This site on a PqqD family protein from Bacillota asks a binder to cover greasy side chains while also accommodating the charged and polar groups beside them, across helices and neighbouring loops. The binder here is a nanobody, numbered sequentially along its chain rather than by an antibody scheme. Every structure and binding effect below is computed, and nothing has been measured.

Target sequence: MDQNTNPEARNGDRKYRVRPGFVLREIAGEAAIIPVDGQGAFGNAIMAPNQTAAFLWKAFEQPRTIEEVVAAALEQFDAPRDTIRPAVEKFVMESLNLKTFEEVV

Starting nanobody: QVQLQESGGGLVQAGGSLRLSCAVSGITNNDYSPYWYRQAPGKQRELVAIISEFFGIIYADSAKGRFTISRDNTKNTVYLQMDNLKPEDTAVYYCNAFHGGQHYWGQGTQVTVSS

At the start, CDR2 residues Phe54 and Phe55 lie against target Phe91 and its neighbours, while binder Ser33 and Ser52 hydrogen-bond to target Glu94. Framework residues help cover target Phe42, and CDR3 rests on target Met93. Each step makes two binder substitutions in the template, the best design so far.

Step 1 combines Phe54Leu in CDR2 with Phe98Asp in CDR3, and predicted affinity falls. Leucine keeps the backbone hydrogen bond to target Asn50 but loses target Ala87, Lys90 and Glu94. Aspartate makes no lasting contact where the ring lay against target Lys90 and Met93. Either loss could be responsible.

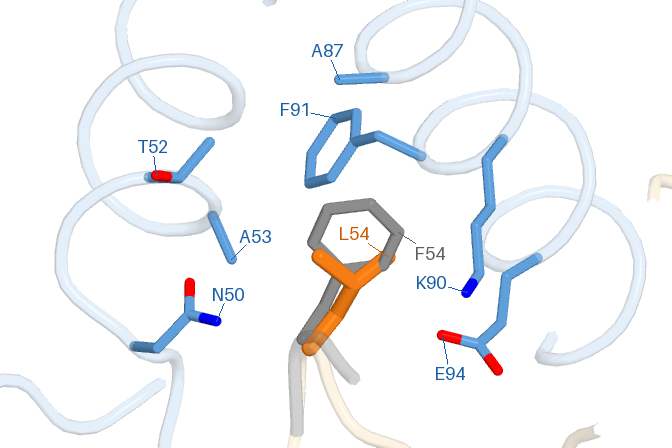
Phe54Leu near target Asn50, Ala53 and Phe91, with the old side chain gray, the new one orange and target residues blue. Throughout, dashed lines are the polar contacts of just the one model drawn; only those that persist from model to model count as bonds in the text.

With Phe55Glu and Ile58Leu, both in CDR2, predicted binding is weaker in step 2. Glutamate gives up target Phe91 and Leu98 and brings a negative charge close to target Glu94. Binder Leu58 keeps the old contacts and adds target Leu98, so the glutamate is the likelier cause.

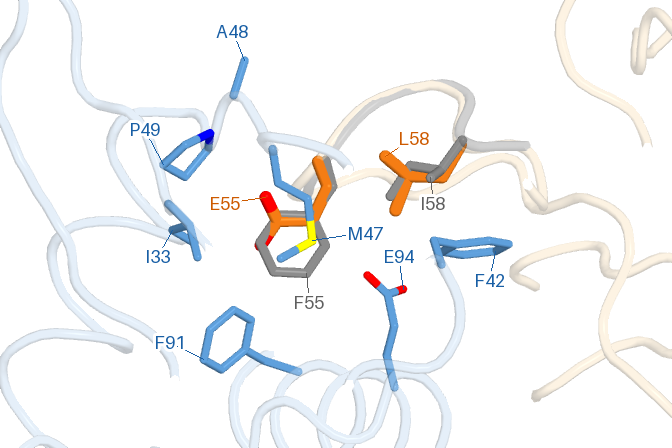
Phe55Glu and Ile58Leu near target Phe42, Met47, Phe91 and Glu94.

Step 3, Asp31Ser in CDR1 plus His103Ile in CDR3, scores about level with the template, which stays. Binder position 31 only grazes target Lys90 either way, and isoleucine takes over the histidine's contact with target Met93.

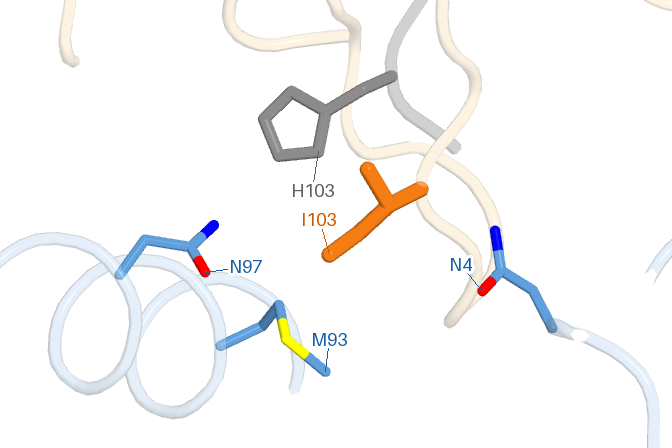
His103Ile beside target Met93 and Asn97.

Phe54Lys and His103Leu make step 4, which scores below the template. Lysine retains target Asn50, Ala53 and Phe91 but loses the ring's other partners, and binder Glu53 loses its salt bridge to target Lys90. Binder Leu103 also leaves target Met93. A flexible, charged chain probably fills the ring's space poorly.

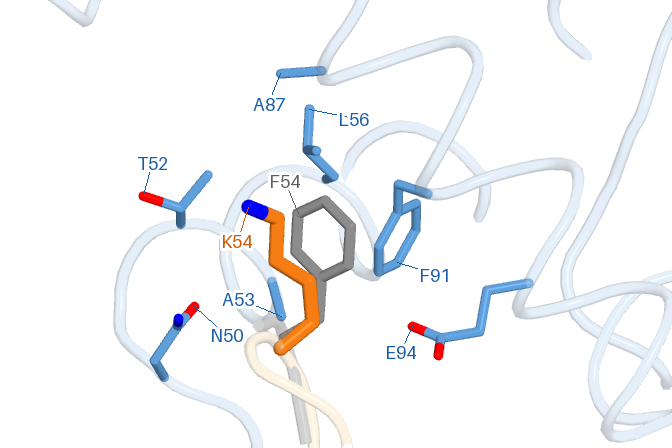
Phe54Lys among target Asn50, Ala53, Phe91 and Glu94.

In step 5, Ile50Leu in CDR2 accompanies Phe54Leu, and predicted affinity holds roughly steady, so the template is unchanged. This time binder Leu54 keeps target Lys90 and Glu94, while binder Leu50 stays on target Phe42 and trades Glu94 for target Leu98. Leucine can apparently serve at 54 in some company, which casts more suspicion on Phe98Asp in step 1.

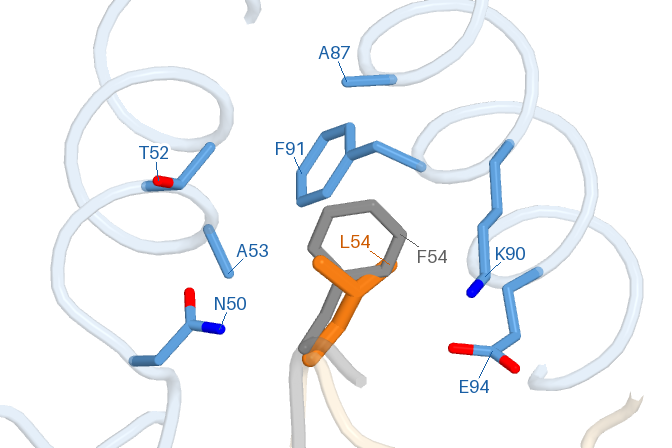
Phe54Leu with target Ala53, Lys90, Phe91 and Glu94.

Step 6 brings Ser33Gly in CDR1 and Ser52Tyr in CDR2, and predicted binding weakens. Both serine hydrogen bonds to target Glu94 disappear. The tyrosine lies against target Glu94 and Leu98 and hydrogen-bonds to target Asn97, but these and other new contacts seem not to compensate. Covering a carboxylate while removing its polar partners is usually costly.

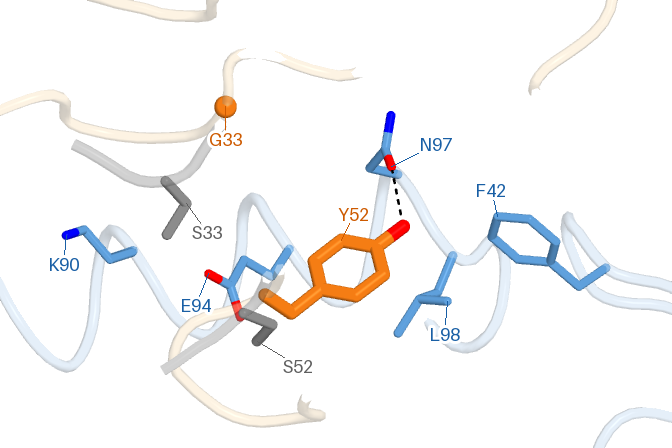
Ser52Tyr and Ser33Gly around target Glu94, Asn97 and Leu98.

The CDR3 pair Gly101Tyr and His103Thr leaves predicted affinity about the same in step 7, and is not kept. Tyrosine gains packing and a hydrogen bond with target Glu89, while threonine lets go of target Met93. The effects may cancel, or both may be small.

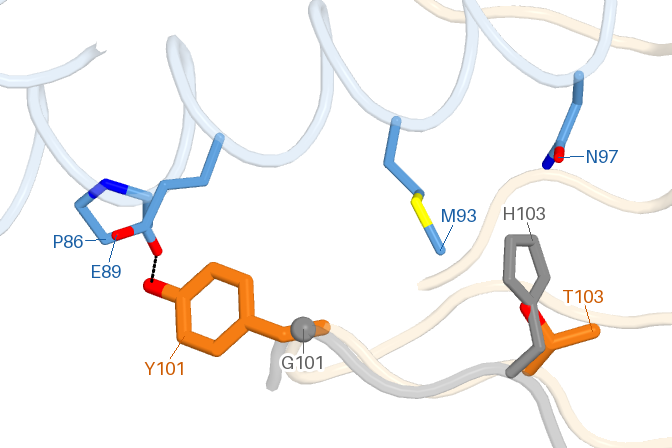
Gly101Tyr and His103Thr near target Glu89 and Met93.

Step 8 tries Tyr32Val in CDR1 with Ile58Asn and scores much like the template, which remains. Binder position 32 merely brushes target Lys90 before and after. Asparagine still touches target Phe42 and Met47, suggesting that binder position 58 need not be strictly hydrophobic.

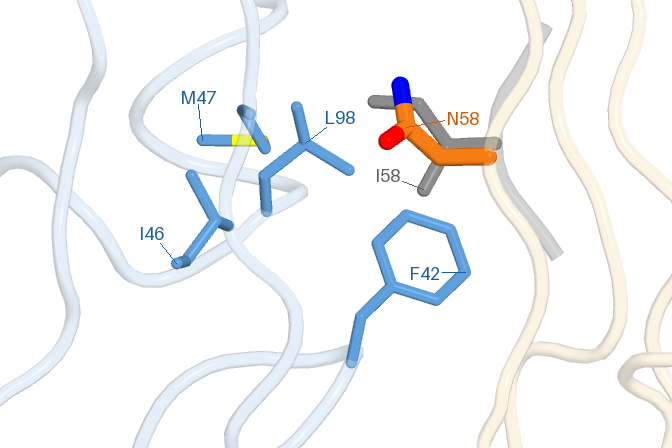
Ile58Asn beside target Phe42 and Met47.

For Ile50Lys with Phe54Ile, step 9, predicted affinity falls sharply. The complex cannot be modelled reliably, so there are no new contacts to read. A charge where isoleucine covered target Phe42, or a branched side chain replacing the ring at 54, could each disrupt the fit.

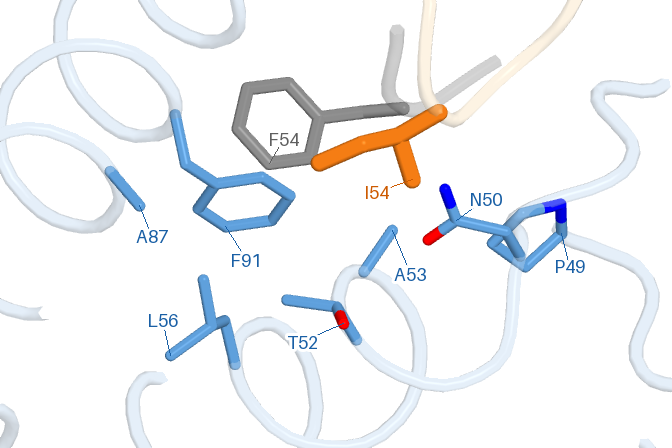
Phe54Ile laid onto the earlier design's pose, near target Asn50, Ala53 and Phe91.

Step 10, Phe54Met with His103Gln, comes out weaker in predicted binding. Methionine holds target Asn50, Ala53 and Phe91 but misses Ala87, Lys90 and Glu94, and glutamine slips off target Met93. Hydrophobicity alone may be insufficient at binder position 54, though both substitutions remove contacts.

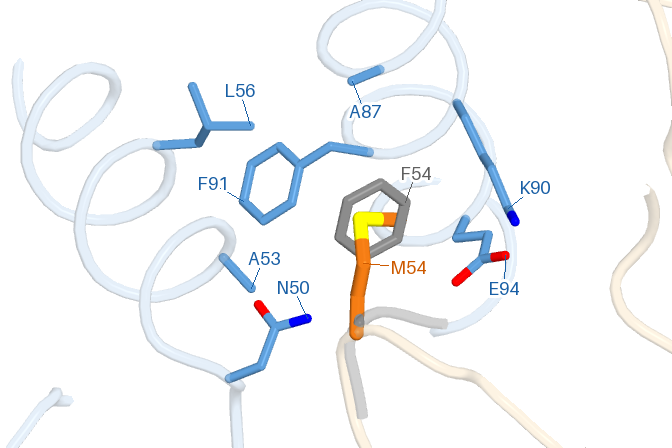
Phe54Met among target Ala53, Ala87, Lys90 and Phe91.

Tyr59Trp in CDR2 and Phe98Asn score below the template in step 11. Either ring at binder position 59 only skims target Phe42, whereas asparagine loses target Met93 and hardly reaches Lys90. As with aspartate, a short polar group seems a poor cover for the methionine and the lysine's hydrocarbon stem.

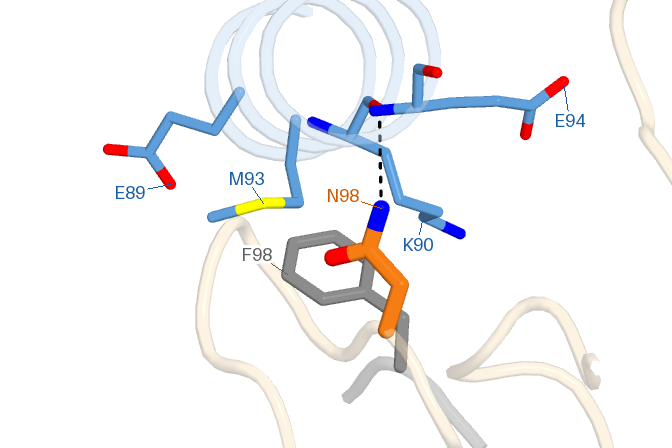
Phe98Asn facing target Lys90, Met93 and Glu94.

Step 12 pairs Phe54Glu with Ile58Val, and predicted affinity drops. Glutamate forms a salt bridge with target Lys90, but it loses target Phe91 and Ala87 and approaches the like charge of target Glu94. Valine preserves the isoleucine's contacts, so the new ion pair probably fails to repay the repulsion and lost packing.

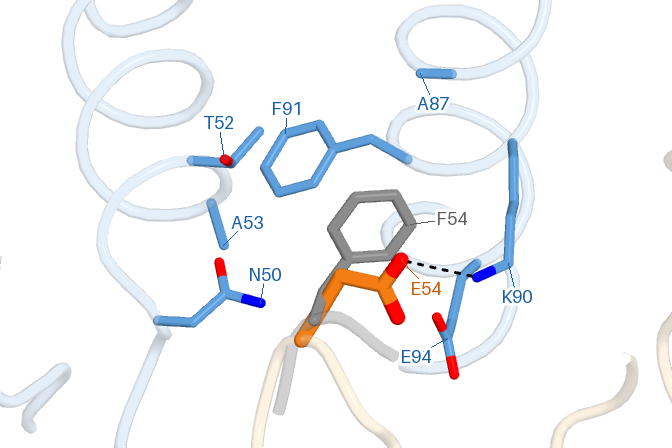
Phe54Glu near target Lys90, Phe91 and Glu94.

With Ser33Asn and Phe98Leu in step 13, predicted affinity rises, and this becomes the template. Asparagine maintains the hydrogen bond to target Glu94, and binder Tyr35 adds another while leaving target Asn97. Leucine keeps target Lys90 and Met93 and also reaches Glu94. The carboxylate looks better accommodated, but neither substitution can take sole credit.

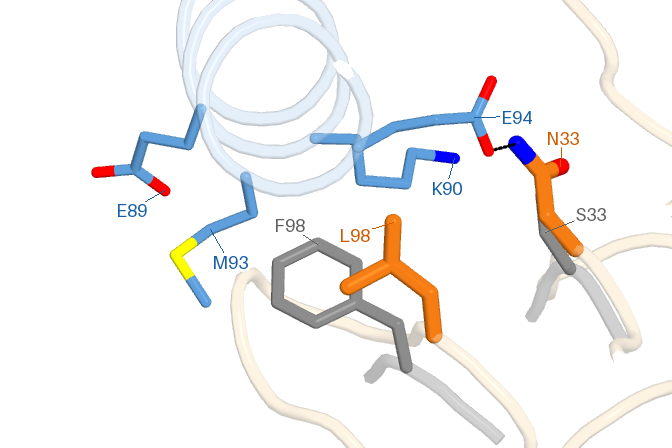
Phe98Leu and Ser33Asn by target Lys90, Met93 and Glu94.

Step 14, Asn29Ser in CDR1 with His99Arg in CDR3, scores above the new template and is carried forward. Neither position contacts the target consistently, before or after. Elsewhere, binder Asp31 gains a backbone hydrogen bond to target Lys90, and binder Tyr35 replaces binder Tyr37 in hydrogen-bonding to target Asn97. Any effect is presumably indirect.

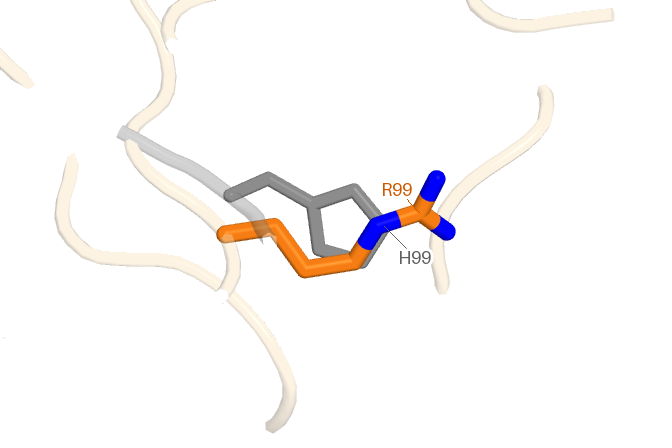
His99Arg, with no target residue close enough to be drawn.

Phe54Asn and Ile58Val make predicted binding much weaker in step 15. Asparagine hydrogen-bonds to target Glu94 but loses target Lys90, and valine trades target Leu98 for Met47. The bonds that binder Asp31 and Tyr35 just gained also vanish. Shrinking the ring to a small amide may unsettle the wider interface, though valine could contribute.

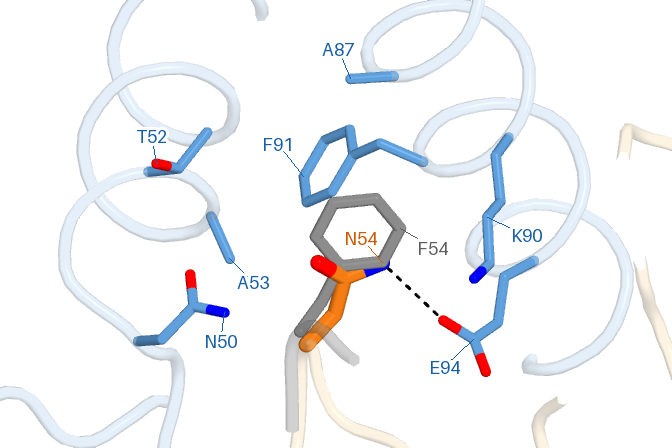
Phe54Asn near target Asn50, Phe91 and Glu94.

Step 16 introduces Asn30Ser in CDR1 and His103Asn, and predicted binding is stronger, so both are kept. Binder position 30 has no stable target contact with either residue. Asn103 retains the hydrogen bond to target Asn97 that the template's histidine makes, but releases target Met93. Binder Phe55 gains target Ile33, while binder Tyr35 and Ile58 lose contacts. These shifts do not clearly explain the gain.

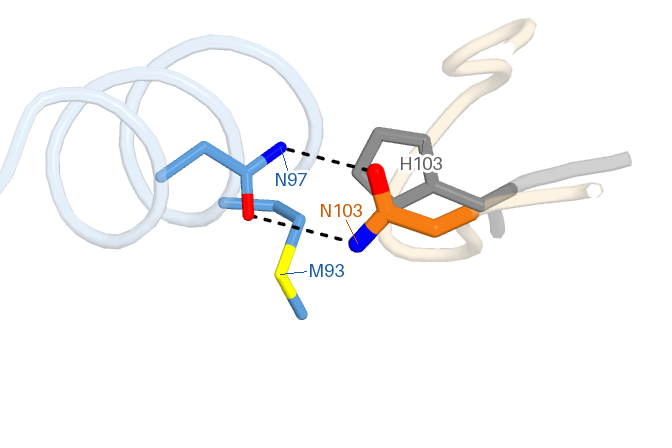
His103Asn beside target Met93 and Asn97.

That design is the best overall, carrying Asn29Ser, Asn30Ser, Ser33Asn, Phe98Leu, His99Arg and His103Asn. It scores far above the start, and its interface is predicted with confidence.

Final nanobody: QVQLQESGGGLVQAGGSLRLSCAVSGITSSDYNPYWYRQAPGKQRELVAIISEFFGIIYADSAKGRFTISRDNTKNTVYLQMDNLKPEDTAVYYCNALRGGQNYWGQGTQVTVSS

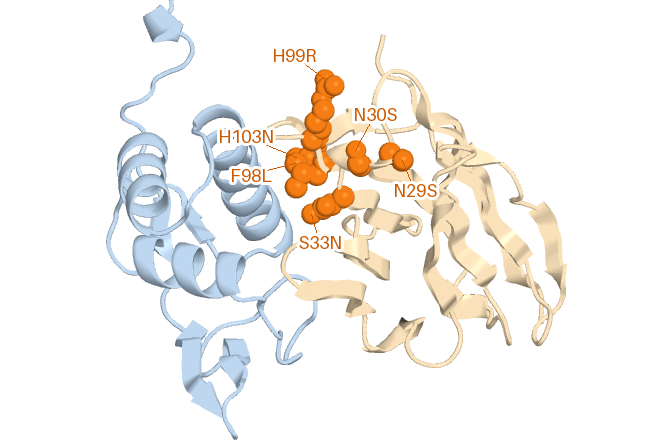
The whole final complex, with the target pale blue, the binder pale orange and side chains that differ from the start as orange spheres.

The predictions favor a hydrophobic CDR2 core, with binder Phe54 against target Ala53, Lys90 and Phe91, its backbone bonded to target Asn50, and binder Phe55 spanning target Met47, Pro49, Phe91 and Leu98. Leucine at 54 is tolerated in one pairing, but no replacement tried there comes out ahead. Binder Glu53 supplies a salt bridge to target Lys90, and binder Leu47, Ile50 and Ala60 cover target Phe42, with more latitude at binder position 58.

Around that core, they favor neutral hydrogen-bond donors for target Glu94 (binder Asn33, Tyr35 and Ser52), a nonpolar side chain such as leucine at binder position 98 over target Lys90 and Met93, and a small amide at binder position 103 for target Asn97. Because substitutions come in pairs, the warnings are inferences: avoid acids near target Glu94, stripping away its donors, lysine at binder positions 50 or 54, and short polar residues at binder positions 54 or 98.